How does an antibody grip a surface where acidic side chains, lysines and greasy patches lie side by side? Each charge it buries gives up water and needs a partner in return, while each nonpolar group needs a neighbor of the right shape. That is the problem posed by this site on a GNAT family acetyltransferase from Lactobacillales. All structures and outcomes here are computed predictions, and none has been tested at the bench.

The target sequence is: MREKLKHAYQTERLVLAPVTIDDAPDMFEYASNPENAYYVFETNKTLEDTKDIIQKIFIENGLGKFGIFLNEKLIGTIYFLNLDDRNKSAELSYVLNKKFEGHGYATEAAIKLRDIFFTELEGERLYARHTFDNLKSMNLIARIGMKIEGTLRKSYCFHGRQVDLAIWSMTRDDL

The starting antibody Fv is: VH: DVQLQESGPSLVKPSQTLSLTCSVTGDSIKDMSGSWIRKFPGNRLEYMGYVLPDGFTYYNPSLKSRISITRDTSKNQYYLDLNSVTTEDTATYYCANKGYDYWGQGTLVTVSA VL: DIVLTQSPATLSVTPGNSVSLSCRASQSVIDQLHWYQQKSHESPRLLIKAASTRMSGIPSRFSGSGSGTDFTLSINSVETEDFGMYFCQQVLEAPSTFGGGTKLEIK

The predicted pose of the binder on its target:
Amino acid sequence: MREKLKHAYQTERLVLAPVTIDDAPDMFEYASNPENAYYVFETNKTLEDTKDIIQKIFIENGLGKFGIFLNEKLIGTIYFLNLDDRNKSAELSYVLNKKFEGHGYATEAAIKLRDIFFTELEGERLYARHTFDNLKSMNLIARIGMKIEGTLRKSYCFHGRQVDLAIWSMTRDDL
Amino acid sequence: DVQLQESGPSLVKPSQTLSLTCSVTGDSIKDMSGSWIRKFPGNRLEYMGYVLPDGFTYYNPSLKSRISITRDTSKNQYYLDLNSVTTEDTATYYCANKGYDYWGQGTLVTVSA
Amino acid sequence: DIVLTQSPATLSVTPGNSVSLSCRASQSVIDQLHWYQQKSHESPRLLIKAASTRMSGIPSRFSGSGSGTDFTLSINSVETEDFGMYFCQQVLEAPSTFGGGTKLEIK
């Protein structure tokens, strides 16, 4: 599974490729926007905060993590979490710059990674989680073919509150 | 503090390969994207292609069978090869960074018999 | 390819007056449009990125506006150093494309 991951993948309009420090200004554009950060992470206050995230998350722990590039611009990230070679499973997670919503970019990226996971990586189970009021994530997850599995009760600390997460999955047979 | 500079021949004969170098100082191209743009006589600009830090290349479909963009991170240089040139490839050639806030000075290449 | 149409092709202005330069895209580029100035024998100079963000070191008399398909570069109180060519570039979709330019010249 891990040894089959490529450095870059191409879709109709997008390139999914590793993130570097040079992408920090583009990431800061959405990571510093409170509306973009609401469901994902604390708003980045400075460009240096964003560089630290890139270094820690996307470089030092970058396996299976991709920038979503439209032309040369980083417009979001999409990645596999919890890659499990033994159980052939992974979690799909993403964030898109709010400015680029409404054009099918997140769906296009998610379909590409979904297909890579089940075909090239020979995966069996792909899953995703979201807070129940995050309708955009829910709609994308449903659109790419996942089925709801249940509720992870009080599984996430979100802005000082313990909240439930919805968990969705799909298997290779669902394609 | 980043500087880019194009170099290469100013005259190329038809059917030959045009080869240019973009030398970068002030930062490492290991983490940079690089682009090539050309300006024809008459002020028309054409985007030629780019290379991402991981080595992924994009080429304008108008050039795809003729163009190659490569790099050497140890020399901190990007390269442009354009095969089978004609007089229509006469232009000033630029390299630029991803943000387009740094451009080389440009190099005029004339394609003439 | 996304076609960018700049108008007018040539704009004659007396220094001290204000002008507006137009760039129209054949389809939406959101706000992913850059404006450049290019003087004779120089490389392009990025003035405005992403429709409205003025680059560091660019005089405040330059401003950009618009989104989607219609974009404007405004120059308030044109100075003699402002004469030259102006280009727009869309950076949303590959291949990135440029407008045909507007020549700003002294009246």

Binder residues carry HC or LC, for heavy or light chain, and are numbered sequentially along each chain, not by an antibody scheme. Residues without a prefix belong to the target. Each mutant makes one replacement in the incumbent, the best design so far, which is initially the starting Fv.

What happens with HC S35V, which takes away a CDR-H1 hydroxyl that hydrogen bonds to E72? The predicted stability of the complex is about the same, and the incumbent stays. Valine hardly reaches E72, but new hydrogen bonds appear from the HC S33 backbone to D22 and from HC Y47 to N71. These may compensate, and E72 still has other partners.

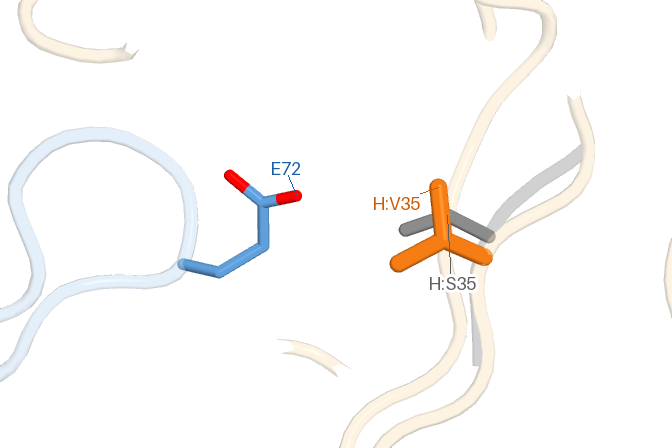
HC S35V is shown beside E72, with the old side chain gray, the new one orange and target residues blue. Each close-up shows one of several predicted models, with close polar atoms joined by dashes; the discussion ignores those that don't recur across predictions.

And HC Y50S, in CDR-H2, where the tyrosine lies against N71 and E72 and hydrogen bonds to the N71 backbone? This replacement is predicted to destabilize the complex greatly, and it is dropped. No reliable binding arrangement emerges, so there are no new contacts to read. Presumably serine is too short to supply either the ring's surface or its distant hydroxyl.

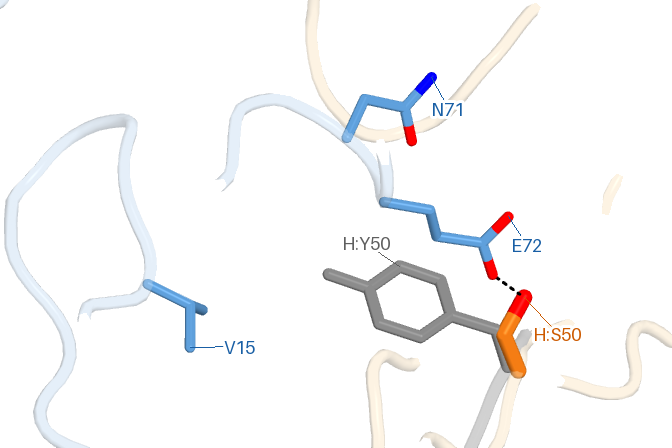
HC Y50S is shown with target residues V15, N71 and E72.

How does HC P53R fare, exchanging a CDR-H2 proline that rests on T20 for a long cation? Expected binding is essentially unchanged, so proline remains. Arginine touches T20 and F69 and forms a salt bridge with D23, while HC D54 loses contact with P18. The gains and the loss may simply cancel.

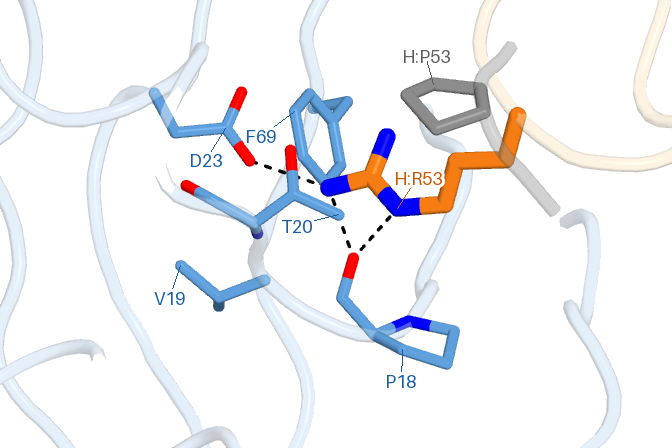
HC P53R is shown near P18, T20, D23 and F69.

What about HC M32K, at a CDR-H1 methionine that only grazes D22? This mutant is expected to be a stronger binder and becomes the incumbent. Lysine lies along D22 and forms a salt bridge with it, and contacts also appear between HC D31 and T20 and between LC A94 and N71. The likely benefit is that a carboxylate now faces a complementary charge where it had only a nonpolar neighbor.

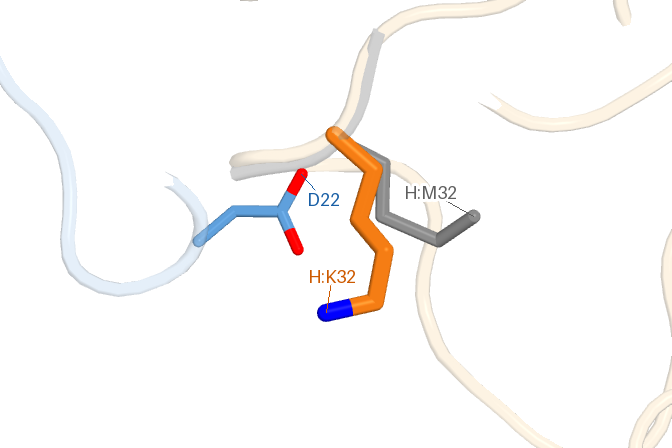
HC M32K is shown next to D22.

What does LC L92G do, removing a CDR-L3 side chain that sits against L70 and F100? It is predicted to destabilize the complex, so leucine stays. The glycine backbone hydrogen bonds to Y105, and the LC E93 backbone to N71, but the leucine's contacts vanish, as do the two secondary contacts just gained. Backbone bonds apparently cannot repay the loss of cover over this hydrophobic patch.

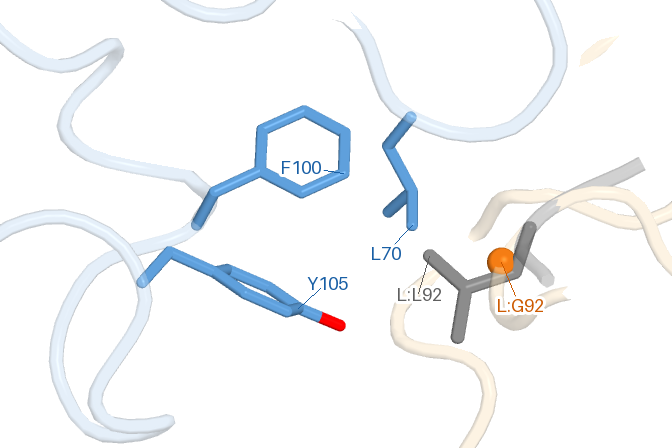
LC L92G is shown with L70, F100 and Y105.

Where does HC L52R lead, given that this CDR-H2 leucine just brushes V15 and A17? The replacement is predicted to stabilize the complex, and the incumbent now carries both HC K32 and HC R52. Arginine hydrogen bonds to the P18 backbone and leans on F69. Elsewhere HC Y100 settles against E72, while a few contacts lapse, including the packing of HC Y50 on N71. Arginine probably suits this spot because it combines a long, flexible stem with a tip that donates hydrogen bonds.

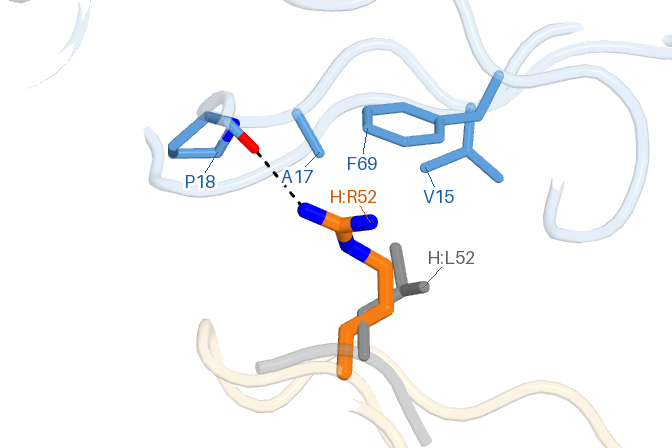
HC L52R is shown among V15, A17, P18 and F69.

What follows from LC A94H, in CDR-L3, where alanine makes only glancing contact with N71? Predicted binding holds level, and the incumbent is unchanged. Histidine presses against N71 and the LC E93 backbone hydrogen bonds to it, but HC Y50 loses its bond to the N71 backbone. This looks like trading one grip on the loop for another.

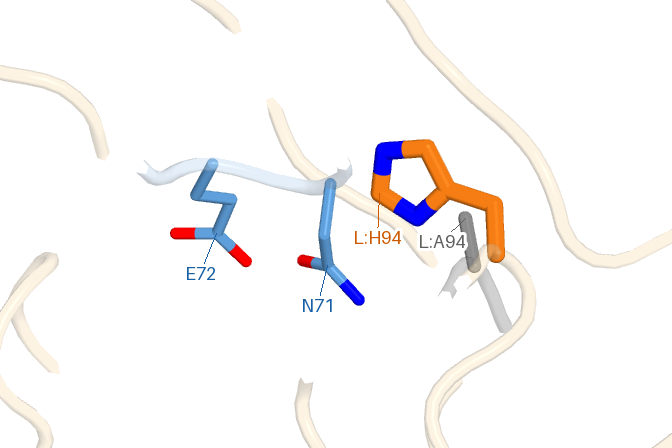
LC A94H is shown beside N71 and E72.

How about HC R52W, putting an indole where arginine bonds to the P18 backbone and touches F69? A much weaker binder is expected, and arginine is kept. Tryptophan contacts V15, A17 and F69, yet the backbone hydrogen bond is gone and HC D54 leaves P18. A rigid, bulky ring may sit poorly here, and its added nonpolar contact does not seem to replace the polar anchor.

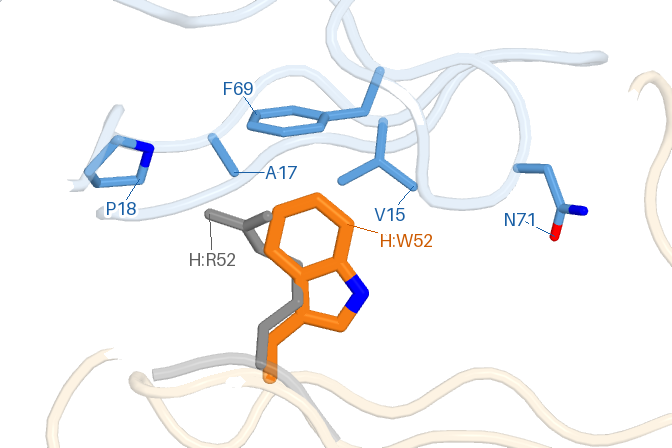
HC R52W is shown with V15, A17, P18 and F69.

What is the effect of HC P53L, again at the proline resting on T20? The mutant is expected to be a weaker binder and is set aside. Leucine still touches T20, but packing is lost between HC K32 and D22, HC D54 and P18, and HC Y100 and E72. Proline may help hold the loop's shape; arginine perhaps offset its removal with a salt bridge, which leucine cannot make.

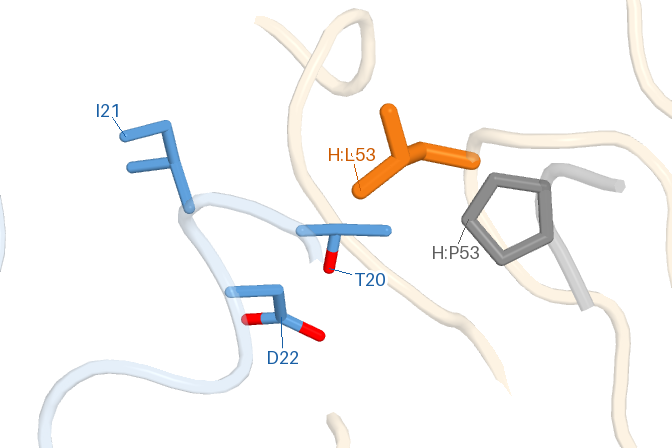
HC P53L is shown near T20, I21 and D22.

Now what of LC D31Y, where a CDR-L1 aspartate touches K99 and pairs with its charge, but also lies near the acidic E29? The complex is predicted to be about as stable as before, so aspartate stays. Tyrosine hydrogen bonds to E29 and rests on K99 and F100, while LC I30 loses K99. Relief from repulsion, plus the new contacts, plausibly balances the lost salt bridge.

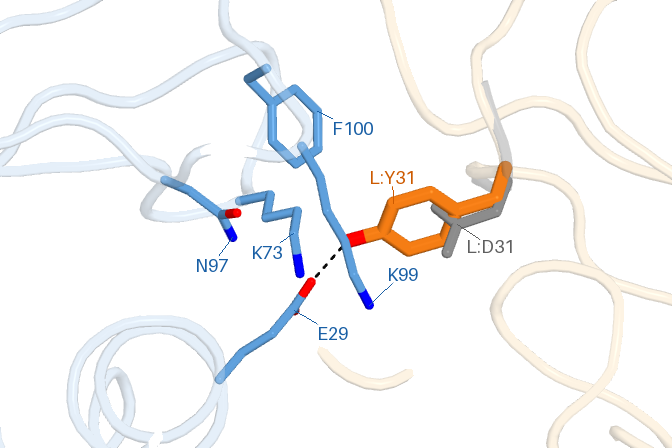
LC D31Y is shown with E29, K99 and F100.

What if LC L92K puts a charge in place of the leucine covering L70 and F100? Expected affinity hardly moves, and the incumbent stands. Lysine keeps the contact with L70 but gives up F100. Taken with the glycine mutant, this suggests that a hydrocarbon stretch against L70 is enough, even if it ends in a charge.

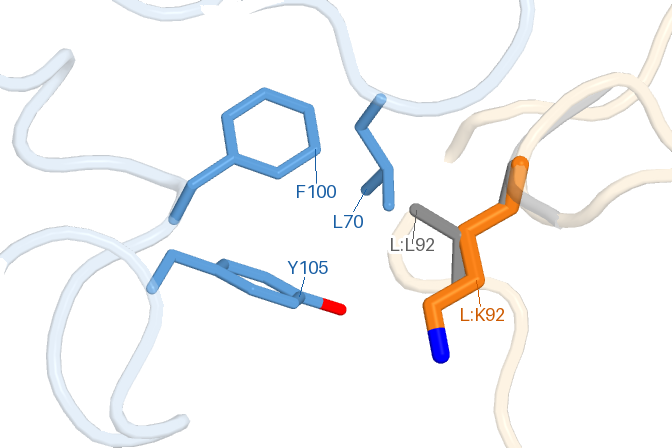
LC L92K is shown with L70, F100 and Y105.

How does the site respond to HC R52Q, a shorter, neutral donor in place of the arginine that reaches P18 and F69? The prediction is a destabilized complex, so the replacement is not carried forward. Glutamine only skims V15, A17 and F69, and HC F56 loses A8, although HC Y50 regains its packing on N71. Like leucine and tryptophan, glutamine makes no bond to the P18 backbone, which suggests that reach matters as well as polarity.

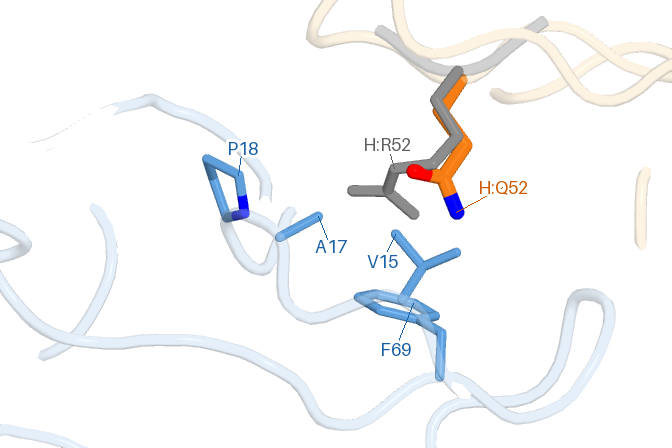
HC R52Q is shown among V15, A17, P18 and F69.

What comes of HC Y50T, at the tyrosine that bonds to the N71 backbone and lies against E72? This mutant is expected to be a weaker binder, and tyrosine is retained. Threonine still touches E72, while HC Y58 takes over the backbone bond and contacts V15 and N71. However, HC D54 loses P18 and HC F56 loses Q10. The neighboring tyrosine may provide a partial rescue, but neither small hydroxyl residue matches the original ring.

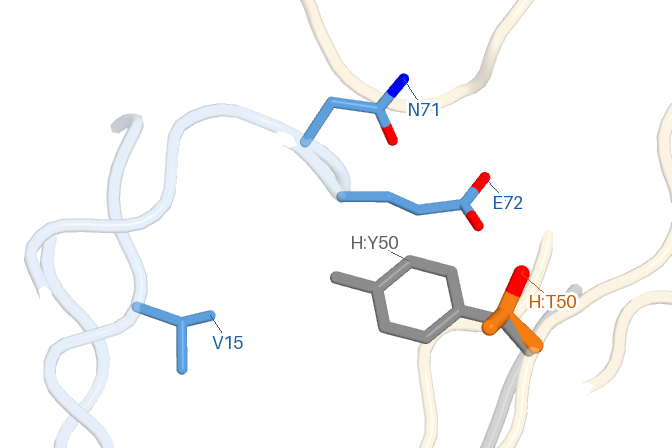
HC Y50T is shown with V15, N71 and E72.

And LC Q32K, at a CDR-L1 glutamine nestled against K73 and F100? It is predicted to destabilize the complex severely and is discarded. Lysine keeps both contacts but brings its positive charge close to K73 and K99, so repulsion is the likely cause. Other contacts suffer too: E72 loses its hydrogen bond from HC S35 and its packing with HC Y100, and LC I30 leaves H103.

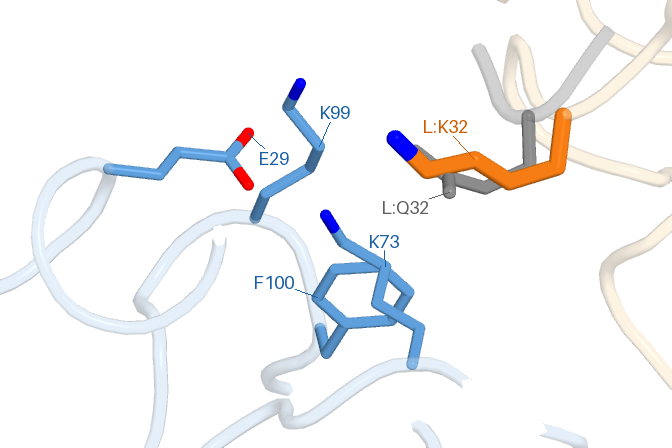
LC Q32K is shown near E29, K73, K99 and F100.

What does HC F56Y change, adding a hydroxyl to the CDR-H2 ring that lies over A8, Q10 and V15? The mutant is expected to bind about as well as the incumbent, which keeps its place. Tyrosine still covers A8 and V15 and now hydrogen bonds to Q10. That bond may be worth little more than the bonds to water it replaces.

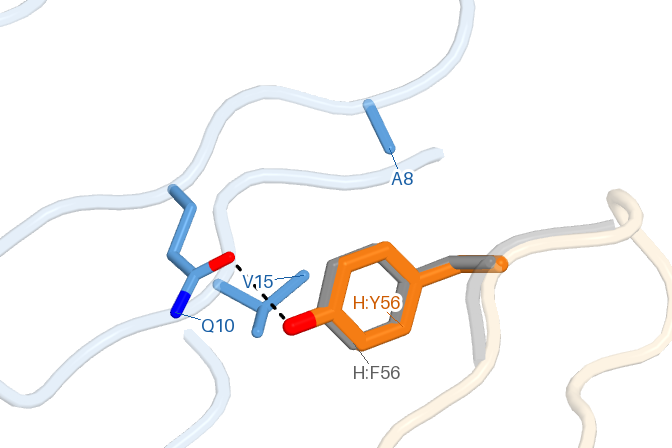
HC F56Y is shown with A8, Q10 and V15.

The best design overall therefore carries HC M32K and HC L52R, and it is expected to be a much stronger binder than the starting Fv. Its interface is modelled with confidence, although HC K32 now packs against D22 without the salt bridge seen earlier.

Its sequences are: VH: DVQLQESGPSLVKPSQTLSLTCSVTGDSIKDKSGSWIRKFPGNRLEYMGYVRPDGFTYYNPSLKSRISITRDTSKNQYYLDLNSVTTEDTATYYCANKGYDYWGQGTLVTVSA VL: DIVLTQSPATLSVTPGNSVSLSCRASQSVIDQLHWYQQKSHESPRLLIKAASTRMSGIPSRFSGSGSGTDFTLSINSVETEDFGMYFCQQVLEAPSTFGGGTKLEIK

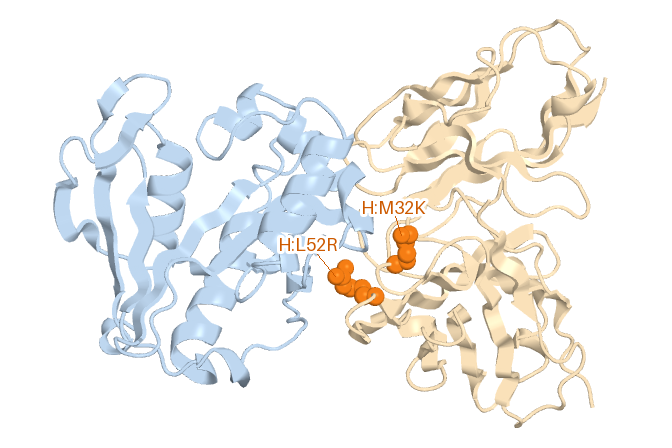
The whole final complex is shown with the target pale blue, the binder pale orange and the side chains that differ from the start as orange spheres.

So what does this target want? The predictions favor positive charge facing its acidic helix: lysine at HC 32 beside D22, together with HC K98, which pairs with D23 and D26 but was never varied. They favor arginine at HC 52, reaching the P18 backbone and F69, and tyrosine at HC 50, holding the loop at N71 and E72. HC Y47, HC S35 and HC Y100 add hydrogen bonds to E72, though the serine's is dispensable. On the light chain, they favor a neutral residue such as glutamine at LC 32 and a side chain long enough to cover L70 at LC 92.

There is room for aspartate or tyrosine at LC 31, alanine or histidine at LC 94, phenylalanine or tyrosine at HC 56, and proline or arginine at HC 53. The predictions argue against small residues at HC 50, tryptophan or glutamine at HC 52, leucine at HC 53, glycine at LC 92, and lysine at LC 32, where the target already presents K73 and K99.